# Shaping a minibinder against a DUF3253 protein

The surface this binder covers, on a DUF3253 domain-containing protein from Rhodospirillales, is assembled from helices, loops and a short stretch of strand. It mixes hydrophobic side chains with positively charged arginine and lysine.

The target sequence: MTTPDPDADALPDRTDPGPGRPEPARAGTPRPASPRPPSPGVLRDEILRQTAARGPQHSICPSEVARALDPDGWRSLLGPVRAEAAALAREGCIEVLRKGKPVQPEAMRGVLRLRAR

The starting minibinder, 71 residues long: SIYEDILSDHIRALNILKSRDADAFYDVVDRLSGLLKIFLQNGQISQEVYDEYYDRMDKVFAEFQAIMAAQ

Predicted structure:
């Protein structure tokens, strides 16, 4: 073995996806009061984006997807992210890993990672 | 061994963080899972040790999930 596998490495730069929270101190800018959680399509696209960016030699944690989409409320996204990752794995778009090995979506449990195919 | 000491230290950190800092908890999970892989690949721990510490990480992770669900 000539080099260690950087499986848990290669964390990409954070990309600022846009302005932070709007300033709530001013009452002149009505904002929609319907904060919709990211749709399944948005979750799916972010999973695909991050796994593709990390490449098939590395993996990501599902929390990285959730944090990128909602840094303040990411914990509530963990279930939905897990569900979309399972759907993507059923479609053959990504792999879900446990103990470094692909698992079927029906056997997802414990600490998991996601990887591009 | 020094490798098992390192793994144990990460498990201890997870136990502390699981109720205090979810962001740090996930960061340590990521690091520990990577260390487990590298230590096994390099022959620094056995498969038996790898499986033991992975299962201990999973146990703390399940406890963390239960704490998050209660909030």
């Amino acid at each position: 073995m000539t080099t260690p596998d950087p499986d848990a490495d290669a964390l990409p730069d954070r990309t600022d996806p846009g302005p932070g929270r709007p300033e709530p101190a001013r009452a002149g800018t009505p904002r929609p009061a319907s904060p919709r959680p990211p749709s399944p399509g948005v979750l799916r696209d972010e999973i695909l984006r991050q796994t593709a960016a990390r490449g098939p030699q590395h993996s990501i944690c599902p929390s990285e997807v959730a944090r990128a989409l909602d840094p303040d409320g990411w914990r509530s996204l963990l279930g939905p992210v897990r569900a979309e990752a399972a759907a993507l794995a059923r479609e053959g778009c990504i792999e879900v890993l446990r103990k470094g090995k692909p698992v079927q979506p029906e056997a997802m449990r414990g600490v998991l990672r996601l990887r591009a195919r | 061994s020094i490798y098992e000491d390192i793994l144990s230290d990460h498990i201890r950190a997870l136990n502390i963080l699981k109720s205090r800092d979810a962001d740090a908890f996930y960061d340590v999970v990521d690091r520990l899972s990577g260390l487990l892989k590298i230590f096994l690949q390099n022959g620094q721990i056995s498969q038996e040790v790898y499986d033991e510490y992975y299962d201990r990480m999973d146990k703390v992770f399940a406890e963390f999930q239960a704490i998050m669900a209660a909030q």

All structures and binding effects here are computed, not measured. Each mutant is compared with the parent sequence, the best design so far, and every change is made in the binder.

## Helices 2 and 3 against the target

It would seem that D30Y + F61R leaves predicted affinity far lower. In the parent sequence, binder Asp30 forms a salt bridge with target Arg113, and binder Phe61 rests on target Gly110 and Val111. The mutant cannot be placed reliably, so either loss could be responsible, and both changes are dropped.

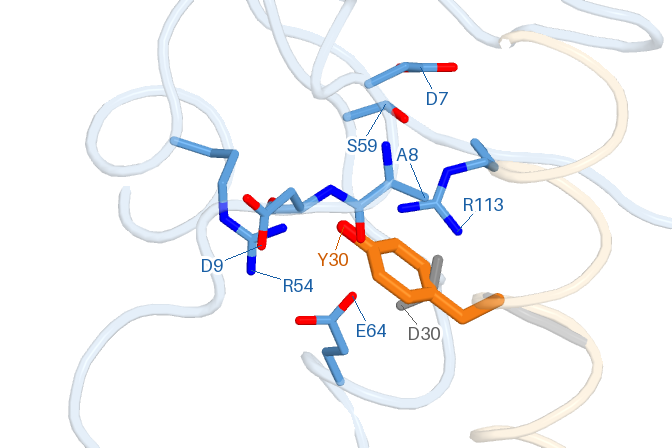
D30Y overlaid on the parent pose near target Glu64 and Arg113, with the old side chain gray, the new one orange and target residues blue. The close-ups each come from a single predicted structure, whose polar contacts are dashed; the description keeps to bonds found in a majority of the models.

If V29A + K37R + D51N is tested, it is expected to come out far behind the parent sequence. The changes affect a hydrophobic contact with target Val111 and salt bridges to target Asp5 and Lys99, respectively. No trustworthy complex emerges to show which matters, and the parent stays.

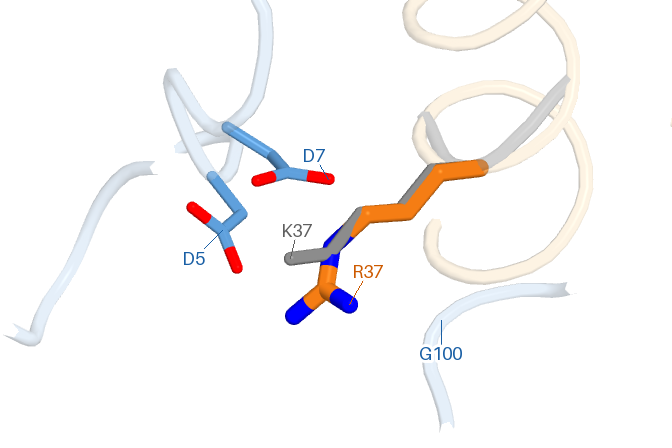
K37R overlaid on the parent pose, near target Asp5, Asp7 and Gly100.

Introducing G34L is predicted to leave binding about intact. The binder shifts, but neither glycine nor leucine at this helix 2 position holds a steady contact with the target. Glycine stays.

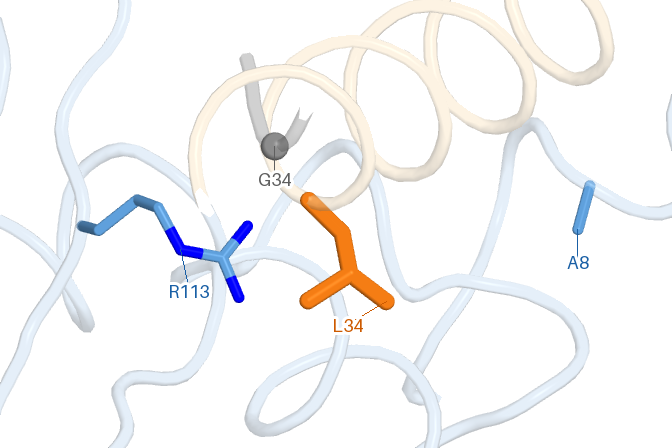
G34L with target Ala8 and Arg113.

## The patch around target Trp74

D23M + Y26H + M57N would seem to leave modelled affinity lower, and is set aside. Binder Met23 lacks the aspartate's salt bridge to target Arg67 and hydrogen bond to Trp74. Binder His26 no longer reaches target Cys61, and binder Asn57 only grazes target Val111. The bridge from binder Asp30 to target Arg113 also breaks, so the cost may be shared.

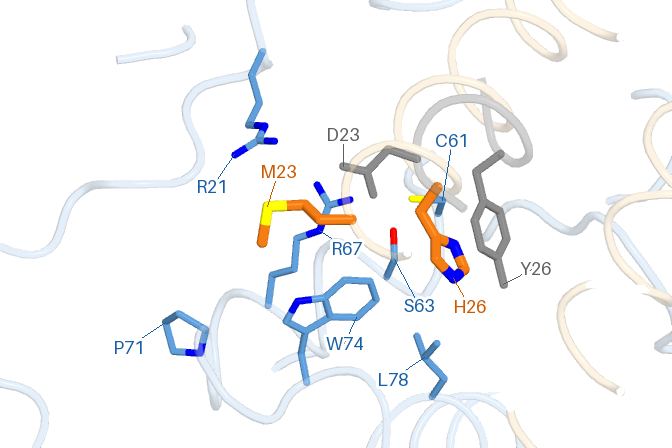
Y26H and D23M among target Cys61, Ser63, Arg67, Trp74 and Leu78.

If Y26E + F61Y is tested, the prediction is that it comes out ahead, so it becomes the parent sequence. Locally, contact shrinks: binder Glu26 keeps target Ser63 and Trp74 but gives up Cys61 and Leu78, while binder Tyr61 keeps only target Val111. However, the binder resettles, bringing its Phe64 onto target Leu78 and its Met68 onto target Arg75. That distant packing may explain the gain.

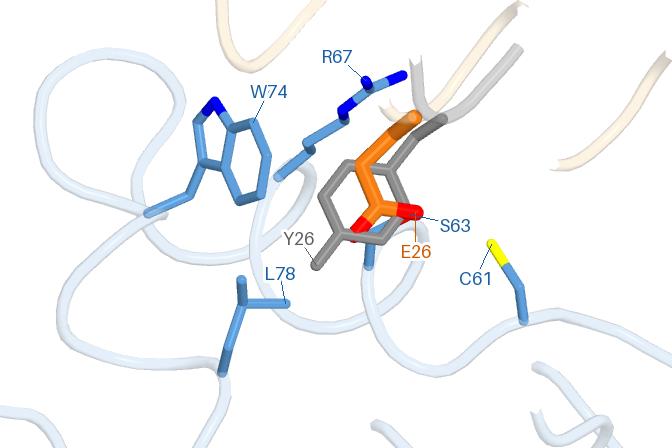
Y26E beside target Cys61, Ser63, Trp74 and Leu78.

Introducing E26Y + D27Y + V49T is expected to lower binding. Binder Tyr26 lies against target Trp74, Arg75 and Leu78, but binder Tyr27 trades a salt bridge with target Arg67 for a glancing touch, and binder Thr49 has no steady partner. Binder Asp23 and Asp51 also lose their bridges to target Arg67 and Lys99. The lost charge pairing may outweigh the new packing, and the mutant is dropped.

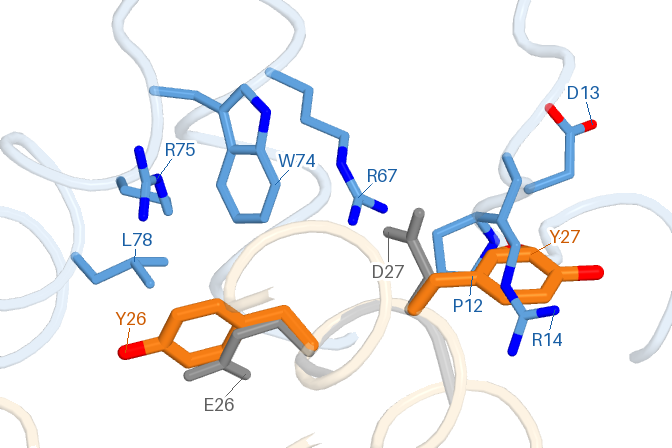
E26Y and D27Y near target Arg67, Trp74, Arg75 and Leu78, with the parent overlaid on the new pose.

## From helix 1 to the loop at target Ser59

It would seem that A13R leaves computed affinity about where it was. Neither side chain at this helix 1 position engages the target steadily, and alanine is retained.

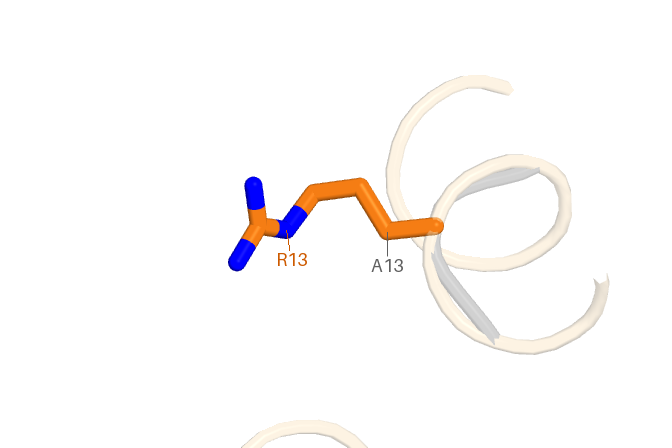
A13R with the parent overlaid on the new pose and no target residue close enough to draw.

If K37E is tested, it is predicted to finish ahead of the parent sequence. Binder Lys37 has no steady partner by now, whereas glutamate hydrogen-bonds to both the backbone and side chain of target Ser59, plausibly anchoring this part of helix 2. As the binder moves, its Asp30 gains packing with target Cys61 and hydrogen bonds to Ser63 and Arg113. Some contacts go, including binder Asp23's bridge to target Arg67, but K37E is carried forward.

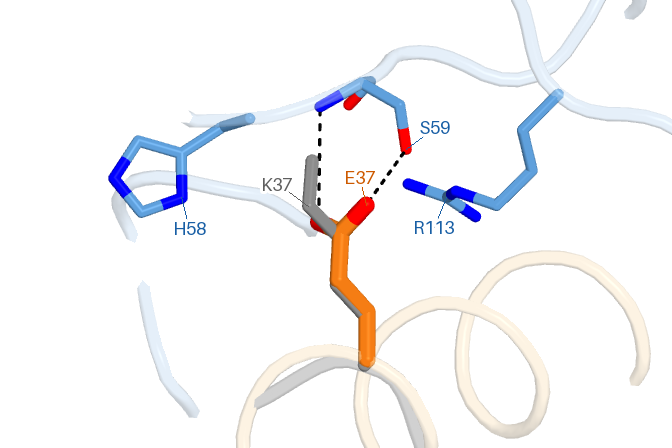
K37E beside target His58, Ser59 and Arg113, with the parent overlaid on the new pose.

Introducing E26V + D55Q + Y61L lowers predicted binding sharply, so the parent stays. Binder Val26 still touches target Trp74, and binder Leu61 still meets target Gly110 and Val111. The clearest loss is binder Asp55's salt bridge to target Lys99, which neutral glutamine cannot form, though the other changes may contribute.

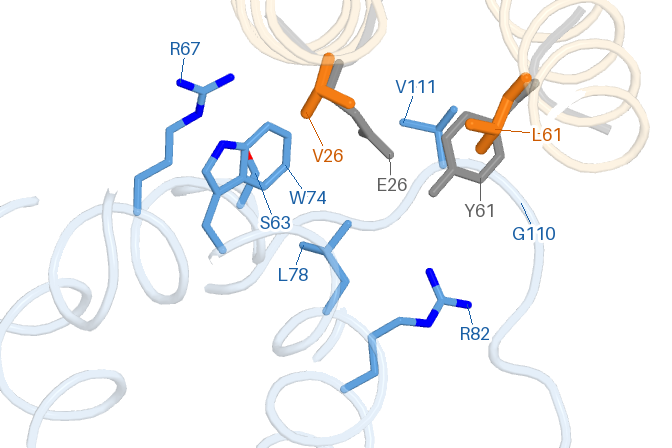
Y61L and E26V with target Trp74, Leu78, Gly110 and Val111.

D23V + D30W + E37Y appears to leave modelled affinity far lower, and is discarded. Binder Trp30 spreads from target Cys61 to Leu78 and Val111, but loses the aspartate's hydrogen bonds. Binder Val23 gives up a salt bridge to target Arg75, while binder Tyr37 keeps the bond to target Ser59's backbone but not its side chain. Binder Ala22, Glu26 and Val29 lose their packing too, suggesting that the added bulk unseats helix 2.

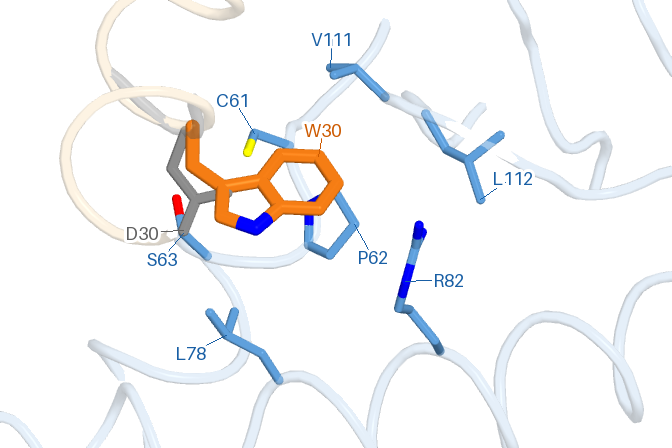
D30W among target Cys61, Pro62, Ser63, Leu78 and Val111, with the parent overlaid on the new pose.

If L35K + E37L is tested, it is expected to fall far behind, so neither change is kept. Binder Leu37 has no polar group to offer target Ser59, and binder Gln41 loses its hydrogen bond to the backbone of target Gln57. This fits a polar anchor at position 37, although binder Lys35, with no steady target contact, might also disturb the binder's own fold.

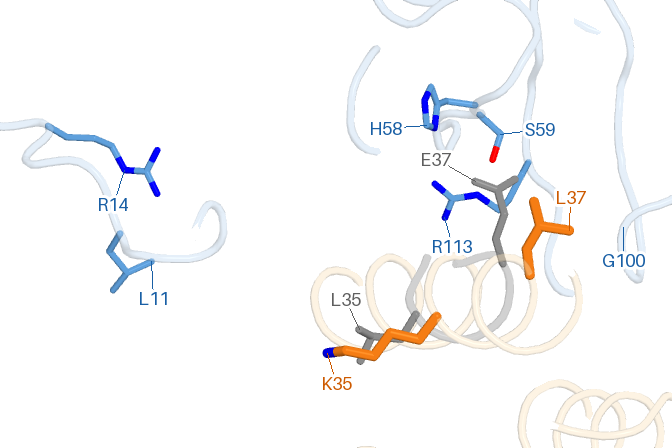
E37L and L35K with target Leu11, Arg14, His58 and Ser59.

## Helix 3 and target Val111

Introducing Y3Q + Y61V is predicted to lower binding, and the parent stays. Binder position 3 has no steady target contact either way. Binder Val61 still meets target Val111 but no longer Gly110, so a short, branched side chain may cover this loop less well than a ring.

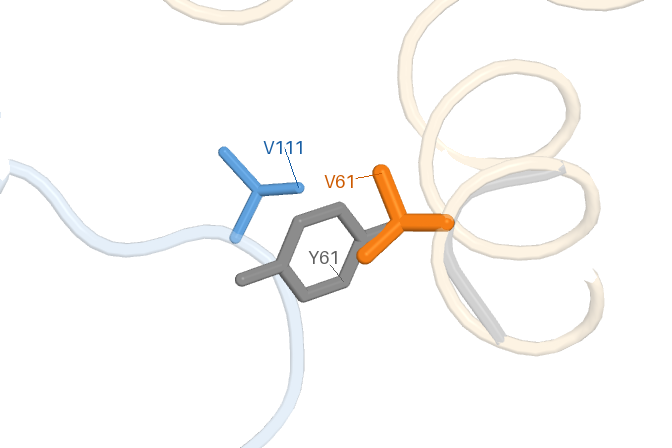
Y61V beside target Val111, with the parent overlaid on the new pose.

It would seem that D58E leaves predicted affinity higher. Binder Glu58 preserves the salt bridge to target Arg98 and the hydrogen bond to target Val111's backbone, and now also leans against that valine. The extra methylene probably adds packing without sacrificing polar contacts. This mutant becomes the parent sequence.

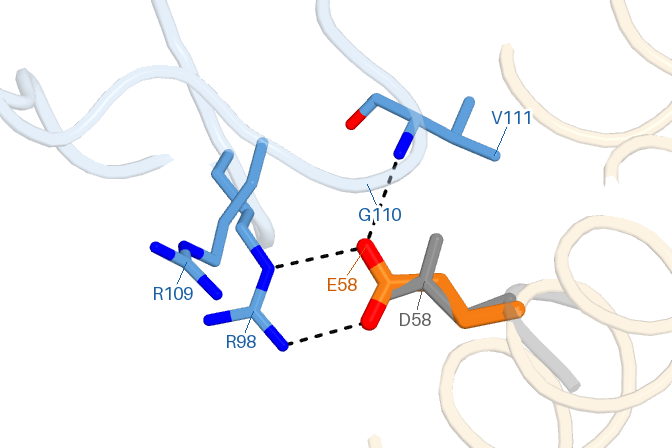
D58E with target Arg98, Arg109, Gly110 and Val111.

## Around target Arg67 and Arg75

If D27Y is tested, it is expected to come out roughly level with the parent sequence. Binder Tyr27 rests against target Arg67 instead of pairing with its charge, while binder Asp30 picks up a bridge to that arginine, perhaps compensating. The change is not adopted.

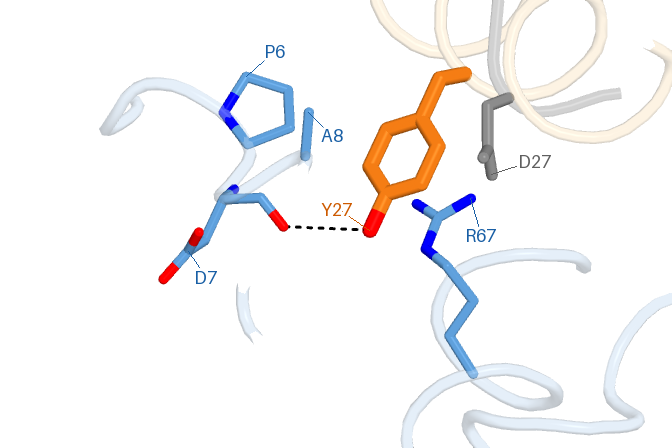
D27Y near target Arg67, Pro6, Asp7 and Ala8.

Introducing E26V + Y50H + M57Y lowers computed binding greatly. In the parent sequence, these positions touch target Trp74, Lys99 and Val111, respectively, and binder Tyr50 also hydrogen-bonds to the backbone of target Gly100. Without a dependable bound structure, the cause remains unclear. The parent stays.

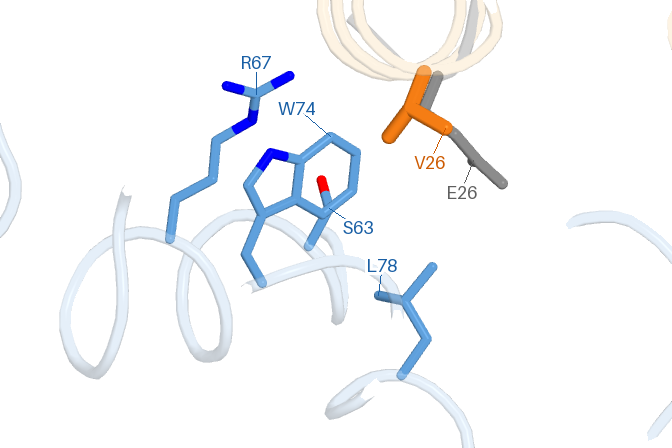
E26V overlaid on the parent pose, near target Ser63, Arg67, Trp74 and Leu78.

E26Y + D27Y + Q65M would seem to leave modelled affinity higher, and becomes the parent sequence. Binder Tyr26 extends beyond target Trp74 to Arg75 and Leu78, and binder Tyr27 lies along target Arg67, which again pairs with binder Asp30. Binder Leu17 gains target Leu11, while binder Met65 has no steady contact. The same tyrosines fared worse alongside V49T. Binder Glu37 and Glu58 may now support a pose that suits them, but the third change differs too.

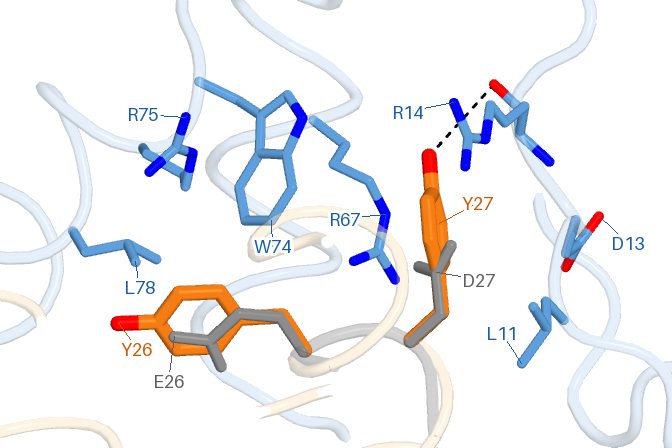
E26Y and D27Y with target Leu11, Arg67, Trp74, Arg75 and Leu78, the parent overlaid on the new pose.

If R31E + Q44N + D51E is tested, it is predicted to finish about level, so the parent stays. Binder positions 31 and 44 lack steady target partners before and after. Binder Glu51 leaves target Lys99 and binder Leu17 leaves target Leu11, suggesting that those contacts contribute little.

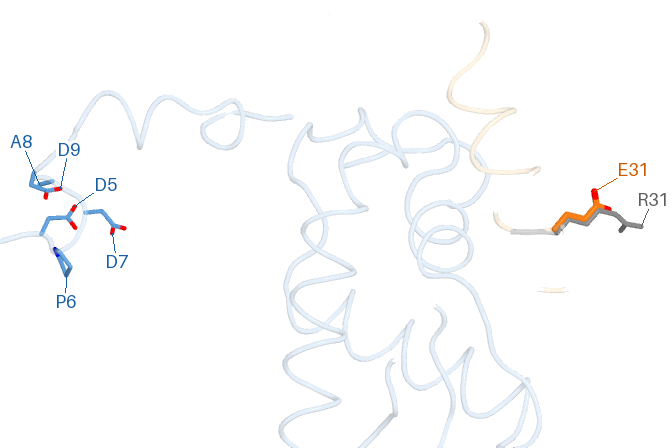
R31E near target residues Asp5 through Asp9.

Introducing D23N is expected to leave binding essentially intact. Binder Asn23 stays against target Trp74 and replaces the salt bridge to target Arg75 with a hydrogen bond, so a neutral polar group seems sufficient here. Aspartate is retained.

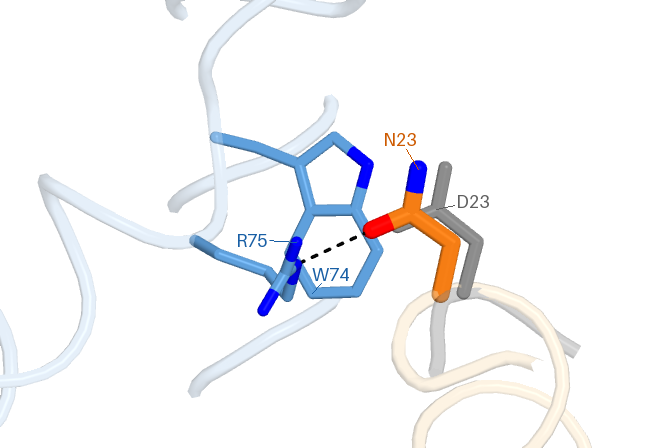
D23N beside target Trp74 and Arg75.

## What this surface asks of a binder

The best design is predicted to bind far better than the start, in a confidently modelled complex. It carries D27Y + K37E + D58E + F61Y + Q65M, with position 26 back at its original tyrosine.

Its sequence: SIYEDILSDHIRALNILKSRDADAFYYVVDRLSGLLEIFLQNGQISQEVYDEYYDRMEKVYAEFMAIMAAQ

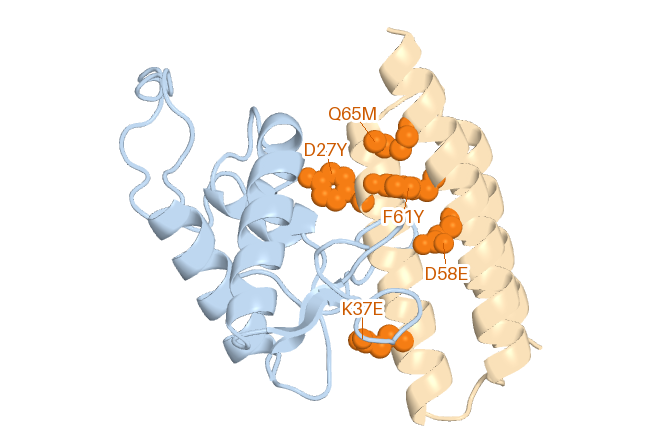
The whole final complex, with the target pale blue, the binder pale orange and side chains that differ from the start as orange spheres.

On binder helix 2, the predictions favor glutamate at 37 to hydrogen-bond with target Ser59, and aspartate at 30 among target Ser63, Arg67 and Arg113. With those in place, tyrosines at binder positions 26 and 27 suit the target's Trp74 patch and Arg67. Binder position 23 can be aspartate or asparagine, either offering a polar partner to target Arg75.

On binder helix 3, they favor glutamate at 58 for target Arg98 and Val111, and an aromatic ring at 61 over target Gly110 and Val111. Binder Asp55 pairs with target Lys99, while binder Val29, Tyr54 and Met57 gather around target Val111, though none of these is tested alone.

The warnings come from combined changes, so they are less certain. The predictions argue against bulky aromatics at binder position 30, leucine at 37, valine at 26, hydrophobic replacements at 23, and giving up the charge at 55 or the ring at 61.